The starting design was a nanobody (VHH) of 115 residues, modelled with all three of its CDR loops against a mostly helical patch of 6-carboxy-5,6,7,8-tetrahydropterin synthase.

Target sequence: MFAVKIRESIMIAHSLPDPFFGPAQNMHGATYVVDVEFQSPGLTAQNVVLDIGEAKAVTQKVLANLNYKNLDEEPQFSGQLTTTEFLAKHIHDEIKMITADVFSGTINVCLGETHDAWASYQGS

Starting design: QLQLVESGGGLVQAGGSMRLSCAASRNIRLLEMGWHRQAPGKQRELVAKIFFSAITYADSVKGRFTISRDNTKNTVYLQMNSLKVEDTAVYYCAAYETLTNADYWGQGTQVTVSS

This is the structural model for those sequences.
């Protein structure tokens, strides 16, 4: 399995208005380290998983729509609990849709707020 | 520095078709590109955007307009079918080099749809 990984960071604000989340029901900030990994069992004719410039451009574009945003004010998330797992899947789905013509492998998106707490989504 | 030049505008009868082209002065492969329009007395509105495989249309043009790009020619196209008088506007090509807002605009090309 070959891979290309792009690492970025985003800073968001949100609330999780459900009793399950206790204090996180109130507006709070989170900073995530975001790892987007493109995985393939084979290489292209150019011996790459995909063009790293394309991987970076798409990752940066998707994350820019979240960075420095209050997610409670984003219409696309209306009625949604924007948990770390939910955001990982959202980022995955956006990147997969955008890269459909240039990448057919597996994408894994991992978000970490600290060194000891991580959530991820892998489509396939 | 990126320059965008639109072409293909003009007068067309309602129900007709027209294709707009936008030539870019450098490679646009990694950029989101789009078309906007501004009708007289109205605010400029998004018509369509394209970024890799992702395409977005305004509801008012879905099923009638098609955005496409040819990266080898650094050109973006807007195919407009089943044109309506309401489609009369100046059409602008846009590029989004920063990740949030359009950074570059063309000069615009007039499209006039006659009844």
């Amino acid at each position: 399995m070959f891979a290309v990984k792009i690492r970025e960071s985003i800073m968001i604000a949100h609330s999780l208005p459900d009793p399950f989340f206790g204090p996180a029901q109130n507006m709070h900030g989170a900073t995530y380290v975001v790892d987007v990994e493109f995985q393939s069992p084979g290489l292209t004719a150019q011996n790459v998983v995909l063009d790293i410039g394309e991987a970076k451009a798409v990752t940066q574009k998707v994350l820019a729509n979240l960075n420095y945003k209050n997610l409670d004010e984003e219409p696309q998330f209306s009625g949604q609990l924007t948990t770390t797992e939910f955001l990982a899947k959202h980022i995955h789905d956006e990147i997969k849709m955008i890269t459909a013509d240039v990448f057919s492998g597996t994408i894994n998106v991992c978000l970490g707020e600290t060194h000891d707490a991580w959530a991820s989504y892998q489509g396939s | 520095q990126l320059q965008l030049v639109e072409s293909g505008g003009g007068l067309v009868q309602a129900g007709g078709s027209m294709r707009l082209s936008c030539a870019a002065s450098r490679n646009i492969r990694l950029l989101e590109m789009g078309w906007h329009r501004q009708a007289p007395g109205k605010q400029r509105e998004l018509v369509a955007k394209i970024f890799f495989s992702a395409i977005t249309y305004a509801d008012s043009v879905k099923g009638r307009f098609t955005i496409s790009r040819d990266n080898t020619k650094n050109t973006v196209y807007l195919q407009m079918n089943s044109l309506k008088v309401e489609d009369t506007a100046v059409y602008y090509c846009a590029a989004y080099e920063t990740l949030t807002n359009a950074d570059y605009w063309g000069q615009g090309t007039q499209v006039t749809v006659s009844s």

All structures, and the direction of every shift in binding, were computed and were not checked by experiment. Residues are numbered sequentially along each chain, not by an antibody scheme.

In CDR1, binder R29 formed salt bridges with target D51 and E54, binder L30 lay against target G53, E54 and A57, and binder E32 paired with target K61. In CDR2, binder F51 rested on target V58, K61 and I98, and binder F52 on target E54, V58, I98 and V102. Binder S53 hydrogen-bonded to target I98 and D101. From CDR3, binder L99 reached target Q60, K61 and A64. This design served as the first running best.

Changing A to F at position 54 of the binder, in CDR2, was predicted to impair binding severely. The alanine had only grazed target M97 and I98, and with phenylalanine the complex could not be modelled reliably. The ring may have needed more room than this edge of the site offered.

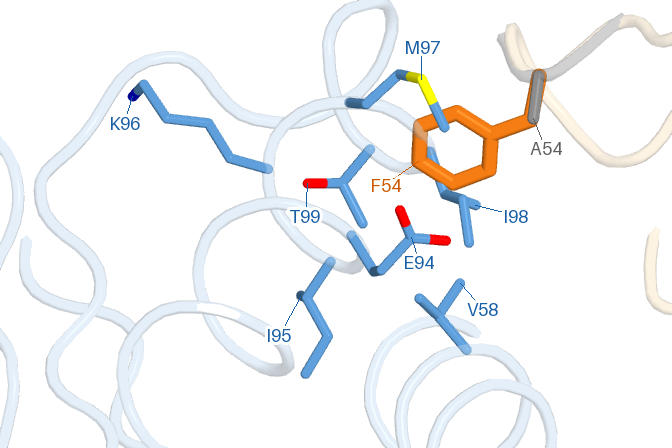
A to F at position 54, with the variant laid onto the earlier pose, showing the old side chain in gray, the new one in orange and target residues, including M97 and I98, in blue. Only one of the repeated predictions is pictured each time, with dashes for its possible hydrogen bonds; some don't hold up in repeat predictions, and the text doesn't count them.

The variant with S to E at position 53, also in CDR2, scored far below the running best. Serine had made hydrogen bonds to the target backbone at I98 and D101, plus a further one to D101, whereas the glutamate variant had no dependable placement. A longer, negatively charged side chain probably suited the space beside that aspartate poorly.

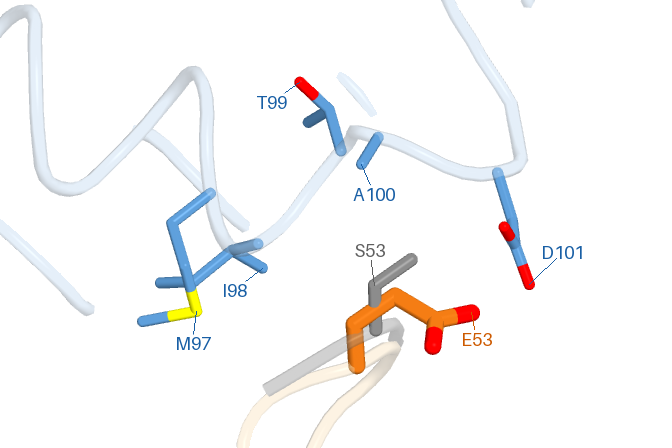
S to E at position 53, beside target M97 through D101.

A change of F to V at position 51 in CDR2 was computed to be strongly unfavorable. The ring had covered target V58, K61 and I98, spanning two helical stretches, and no trustworthy binding geometry emerged with valine. Although hydrophobic, valine was probably too short to bridge them.

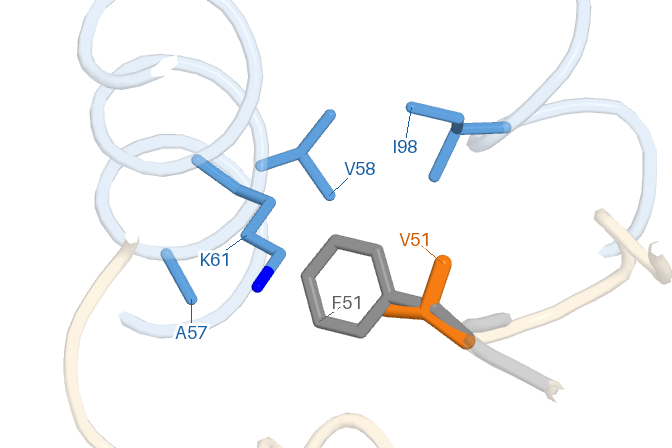
F to V at position 51, with the variant laid onto the earlier pose near target A57, V58, K61 and I98.

In CDR1, E to Y at position 32 gave a much poorer predicted binder. Glutamate had lain along target K61 and formed a salt bridge with it, while the position of the tyrosine variant on the target was uncertain. Loss of the charge pair, the added bulk or both could have been responsible.

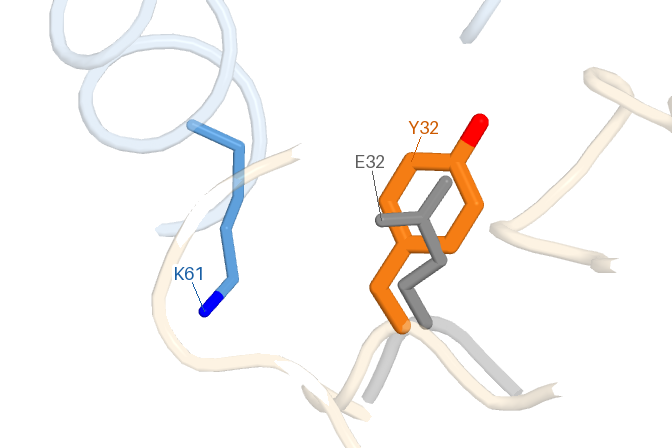
E to Y at position 32, with target K61.

The change of S to D at position 53 was predicted to be highly damaging. In place of the serine's hydrogen-bonded fit against target I98 and D101, there was no reliable complex to inspect. Aspartate is shorter than glutamate yet also fared badly, which suggested that negative charge near target D101 mattered more than length.

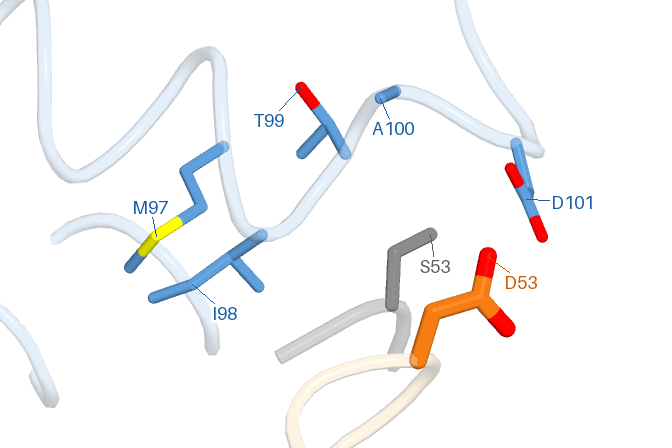
S to D at position 53, with target I98, D101 and their neighbors.

Changing L to V at position 30 in CDR1 was predicted to be tolerated, scoring about level with the running best. Valine kept the contacts with target E54 and A57 but no longer reached target G53, so a smaller nonpolar group appeared sufficient on this helix face. The change was not carried forward.

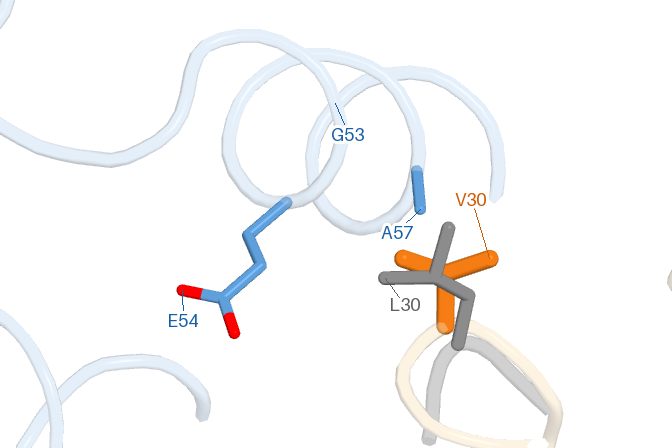
L to V at position 30, with target G53, E54 and A57.

With F to L at position 51, the design scored far below the running best. The ring's contacts with target V58, K61 and I98 gave way to a model too uncertain to interpret. Leucine is closer to phenylalanine in size than valine is, so the flat aromatic shape may have mattered as well as hydrophobicity.

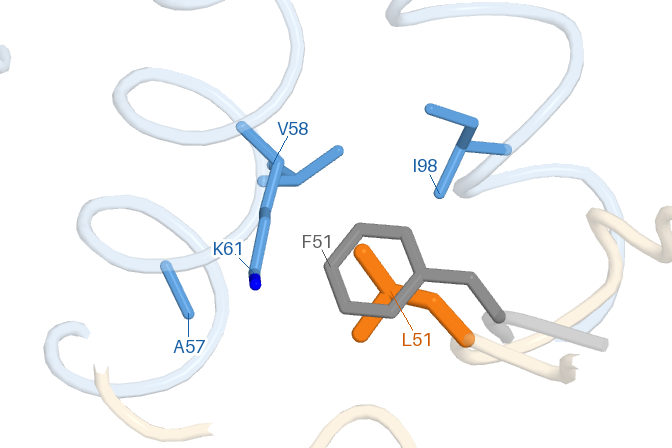
F to L at position 51, among target A57, V58, K61 and I98.

The change of S to A at position 53 was predicted to improve binding. Alanine kept the backbone-to-backbone hydrogen bond with target I98 and still touched target D101, although the serine's other hydrogen bonds disappeared. A hydroxyl must shed water to enter an interface, and those bonds may not have repaid that cost. This variant became the running best.

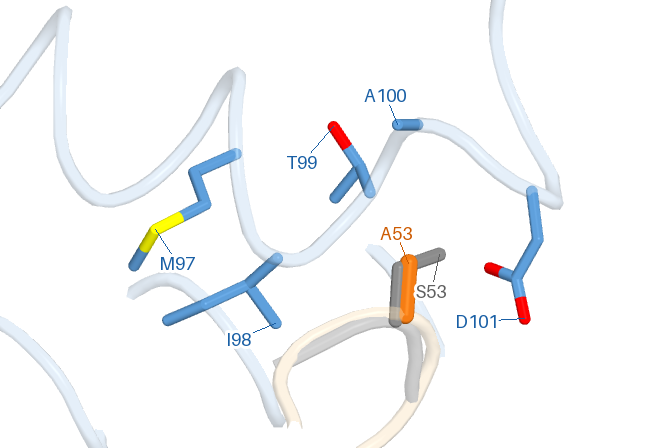
S to A at position 53, alongside target M97 through D101.

On that background, T to P at position 98 in CDR3 was computed to be favorable. Threonine had made only glancing contact with target K61 and A64, whereas proline sat against target A57, Q60 and K61. Elsewhere, binder F51 gained contact with target A57 and binder Y96 with target K61, while binder K49 came near the like charge of K61. Proline's rigid, nonpolar ring may have settled the loop onto the helix well enough to outweigh any repulsion. The running best now carried A53 and P98.

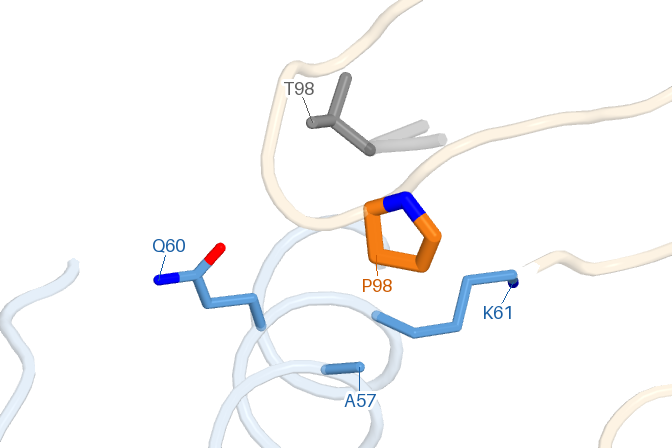
T to P at position 98, with the old binder laid onto the new pose beside target A57, Q60 and K61.

Repeated on this running best, F to L at position 51 was predicted to impair binding greatly. This time the contacts could be examined: leucine touched target K61 and I98 but missed A57 and V58. Binder L30 also lost target A57, and binder F52 lost target V102, suggesting that the ring helped to seat its neighbors.

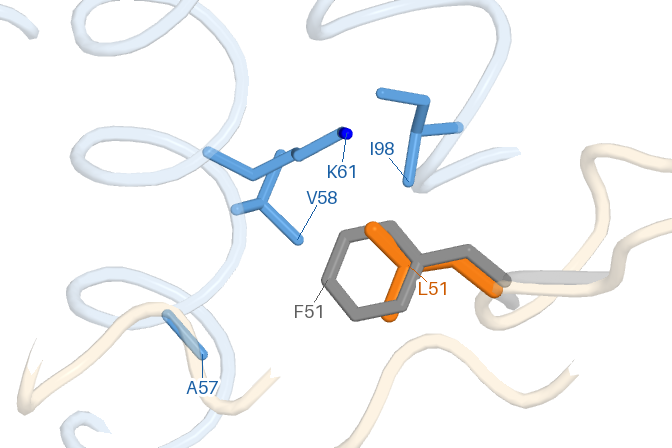
F to L at position 51, shown with target A57, V58, K61 and I98.

The variant with L to D at position 30 was a far poorer predicted binder. Leucine had covered target G53, E54 and A57, but aspartate touched only E54. The change removed nonpolar packing and put one acidic residue against another, and both effects probably contributed.

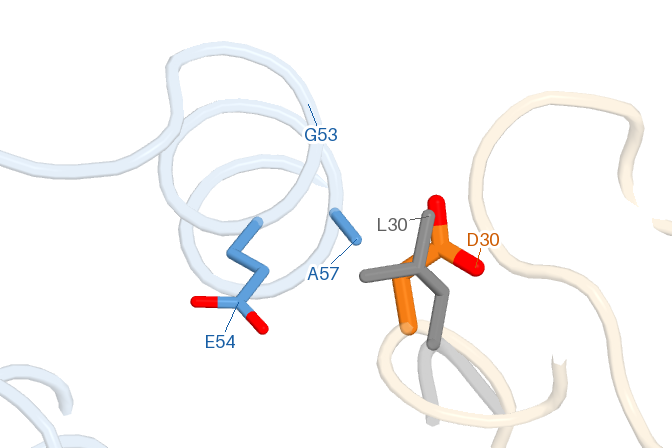
L to D at position 30, near target G53, E54 and A57.

In CDR3, L to S at position 99 was predicted to be advantageous. In the running best, the leucine had shifted from its starting partners to target K56 and A57, and the serine that replaced it merely brushed target Q60. These contacts did not explain the gain, though a small polar residue may have been easier to accommodate next to the proline. S99 joined A53 and P98 in the running best.

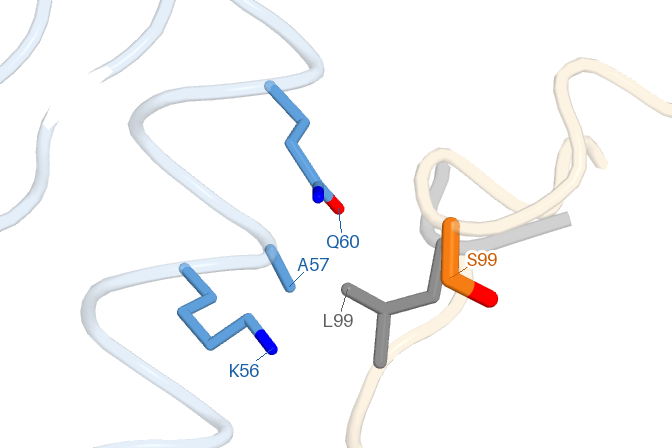
L to S at position 99, with target K56, A57 and Q60.

Changing F to Y at position 51 was computed to be very unfavorable. Tyrosine still lay against target V58, K61 and I98, and it hydrogen-bonded to the target backbone at A57 and V58. However, both this ring and binder P98 lost their packing against target A57, while binder K49 was no longer close to target K61. Backbone groups within a helix generally have hydrogen-bond partners already, so burying a hydroxyl there probably gained little and disturbed the fit.

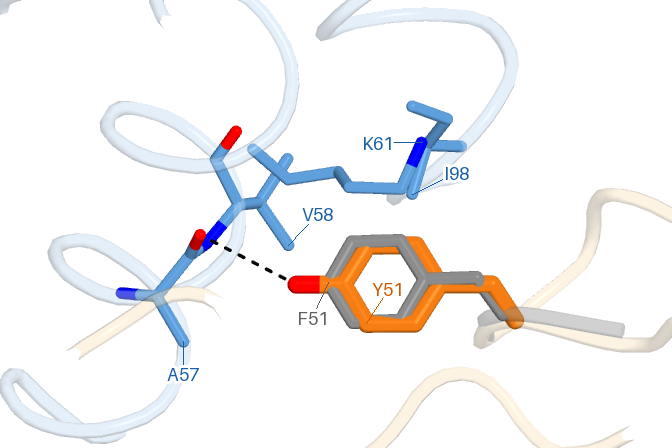
F to Y at position 51, beside target A57, V58, K61 and I98.

The variant with F to Q at position 51 scored far below the running best. Phenylalanine had covered target A57, V58, K61 and I98, but the glutamine variant could not be placed with any certainty. A flexible polar amide was presumably a poor match for this largely nonpolar surface.

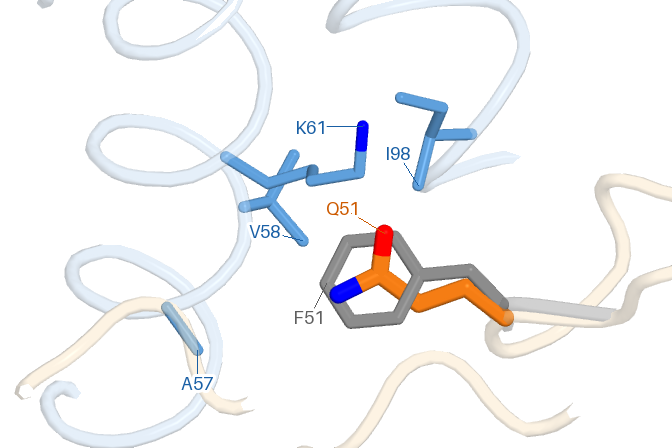
F to Q at position 51, with the variant laid onto the earlier pose among target A57, V58, K61 and I98.

A change of L to H at position 30 was predicted to be severely damaging. Where leucine had rested on target G53, E54 and A57, histidine only skimmed G53 and A57. The salt bridge from binder R29 to target D51 was also lost, as were the contacts of binder A54 with target I98 and binder P98 with target Q60. Losses in all three loops suggested that the more polar, rigid ring had shifted the binder as a whole.

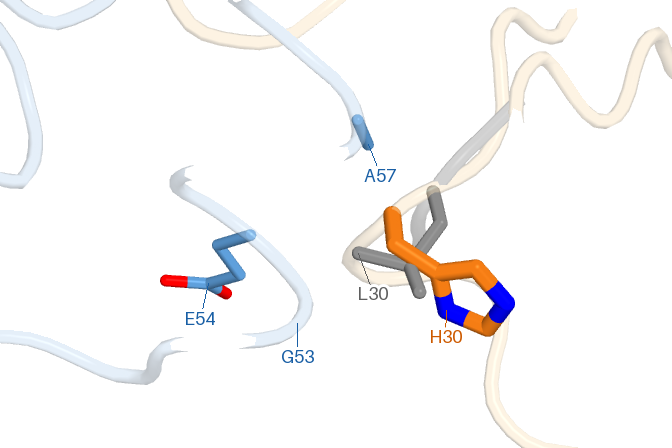
L to H at position 30, beside target G53, E54 and A57.

In CDR2, F to W at position 52 was predicted to impair binding sharply. Tryptophan retained the contacts with target E54, V58, I98 and V102 and added target T99, but binder F51 lost its contact with target A57. The larger ring may have nudged its neighbor out of place, costing more than the added surface returned.

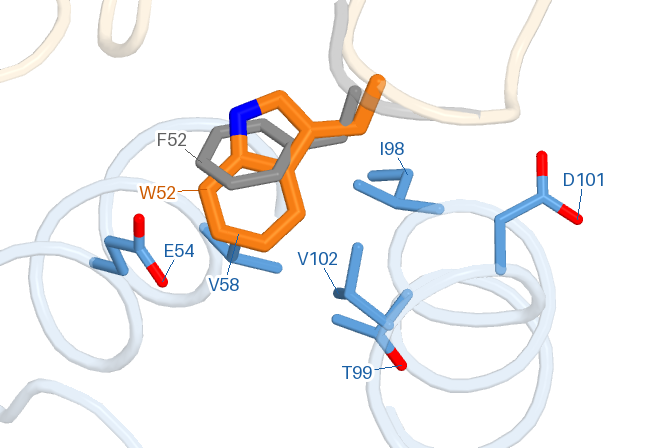
F to W at position 52, with target E54, V58, I98, T99, D101 and V102.

The change of R to F at position 29 in CDR1 gave a poorer predicted binder. Arginine had formed salt bridges with target D51 and E54, whereas phenylalanine made only marginal contact with E54. An uncharged ring cannot pair with these acidic residues, which probably accounted for the decline.

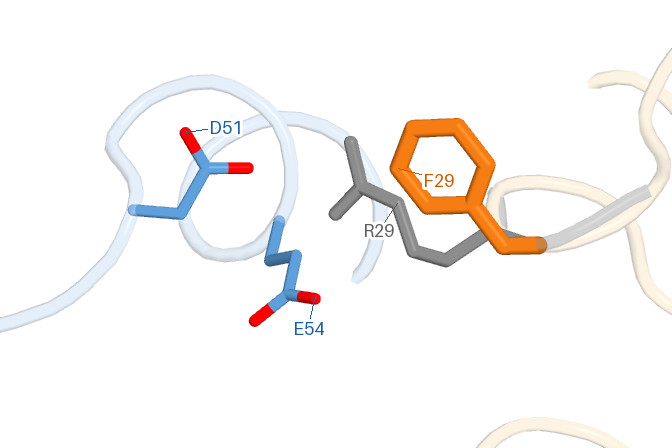
R to F at position 29, with target D51 and E54.

The best design overall carried S to A at position 53, T to P at position 98 and L to S at position 99. It was a far better predicted binder than the starting design, and its interface was modelled with confidence.

Final design: QLQLVESGGGLVQAGGSMRLSCAASRNIRLLEMGWHRQAPGKQRELVAKIFFAAITYADSVKGRFTISRDNTKNTVYLQMNSLKVEDTAVYYCAAYEPSTNADYWGQGTQVTVSS

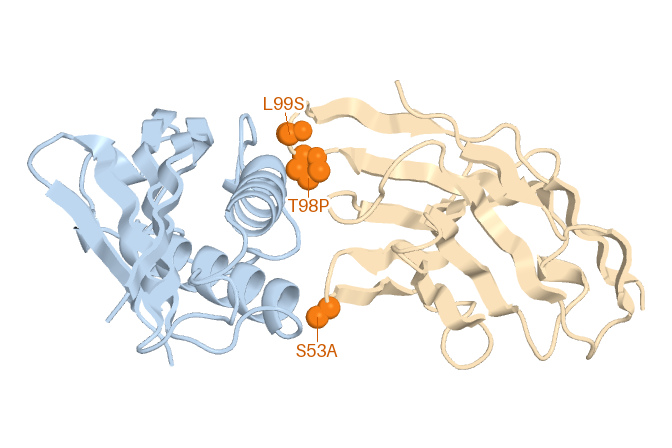
The whole final complex, with the target in pale blue, the binder in pale orange and the side chains that differ from the start as orange spheres.

Taken together, the predictions favored phenylalanines at binder positions 51 and 52, covering the hydrophobic patch formed by target A57, V58, I98 and V102. Aliphatic, amide or hydroxyl-bearing replacements at 51, and a larger ring at 52, were all strongly disfavored. Beside this core, position 30 was best served by leucine or valine, with aspartate and histidine to be avoided. Complementary charges were preferred around it, with binder R29 facing target D51 and E54 and binder E32 facing target K61, and an aromatic replacement for either was computed to be unfavorable.

Near target I98 and D101, the predictions favored small binder residues, with alanine at both 53 and 54, no acid at 53 and no bulky ring at 54. In CDR3 they favored proline at 98, against target A57, Q60 and K61, and serine over leucine at 99. Extra hydrogen bonds or added contact did not by themselves improve predicted binding, which appeared to depend more on an undisturbed nonpolar fit bordered by salt bridges.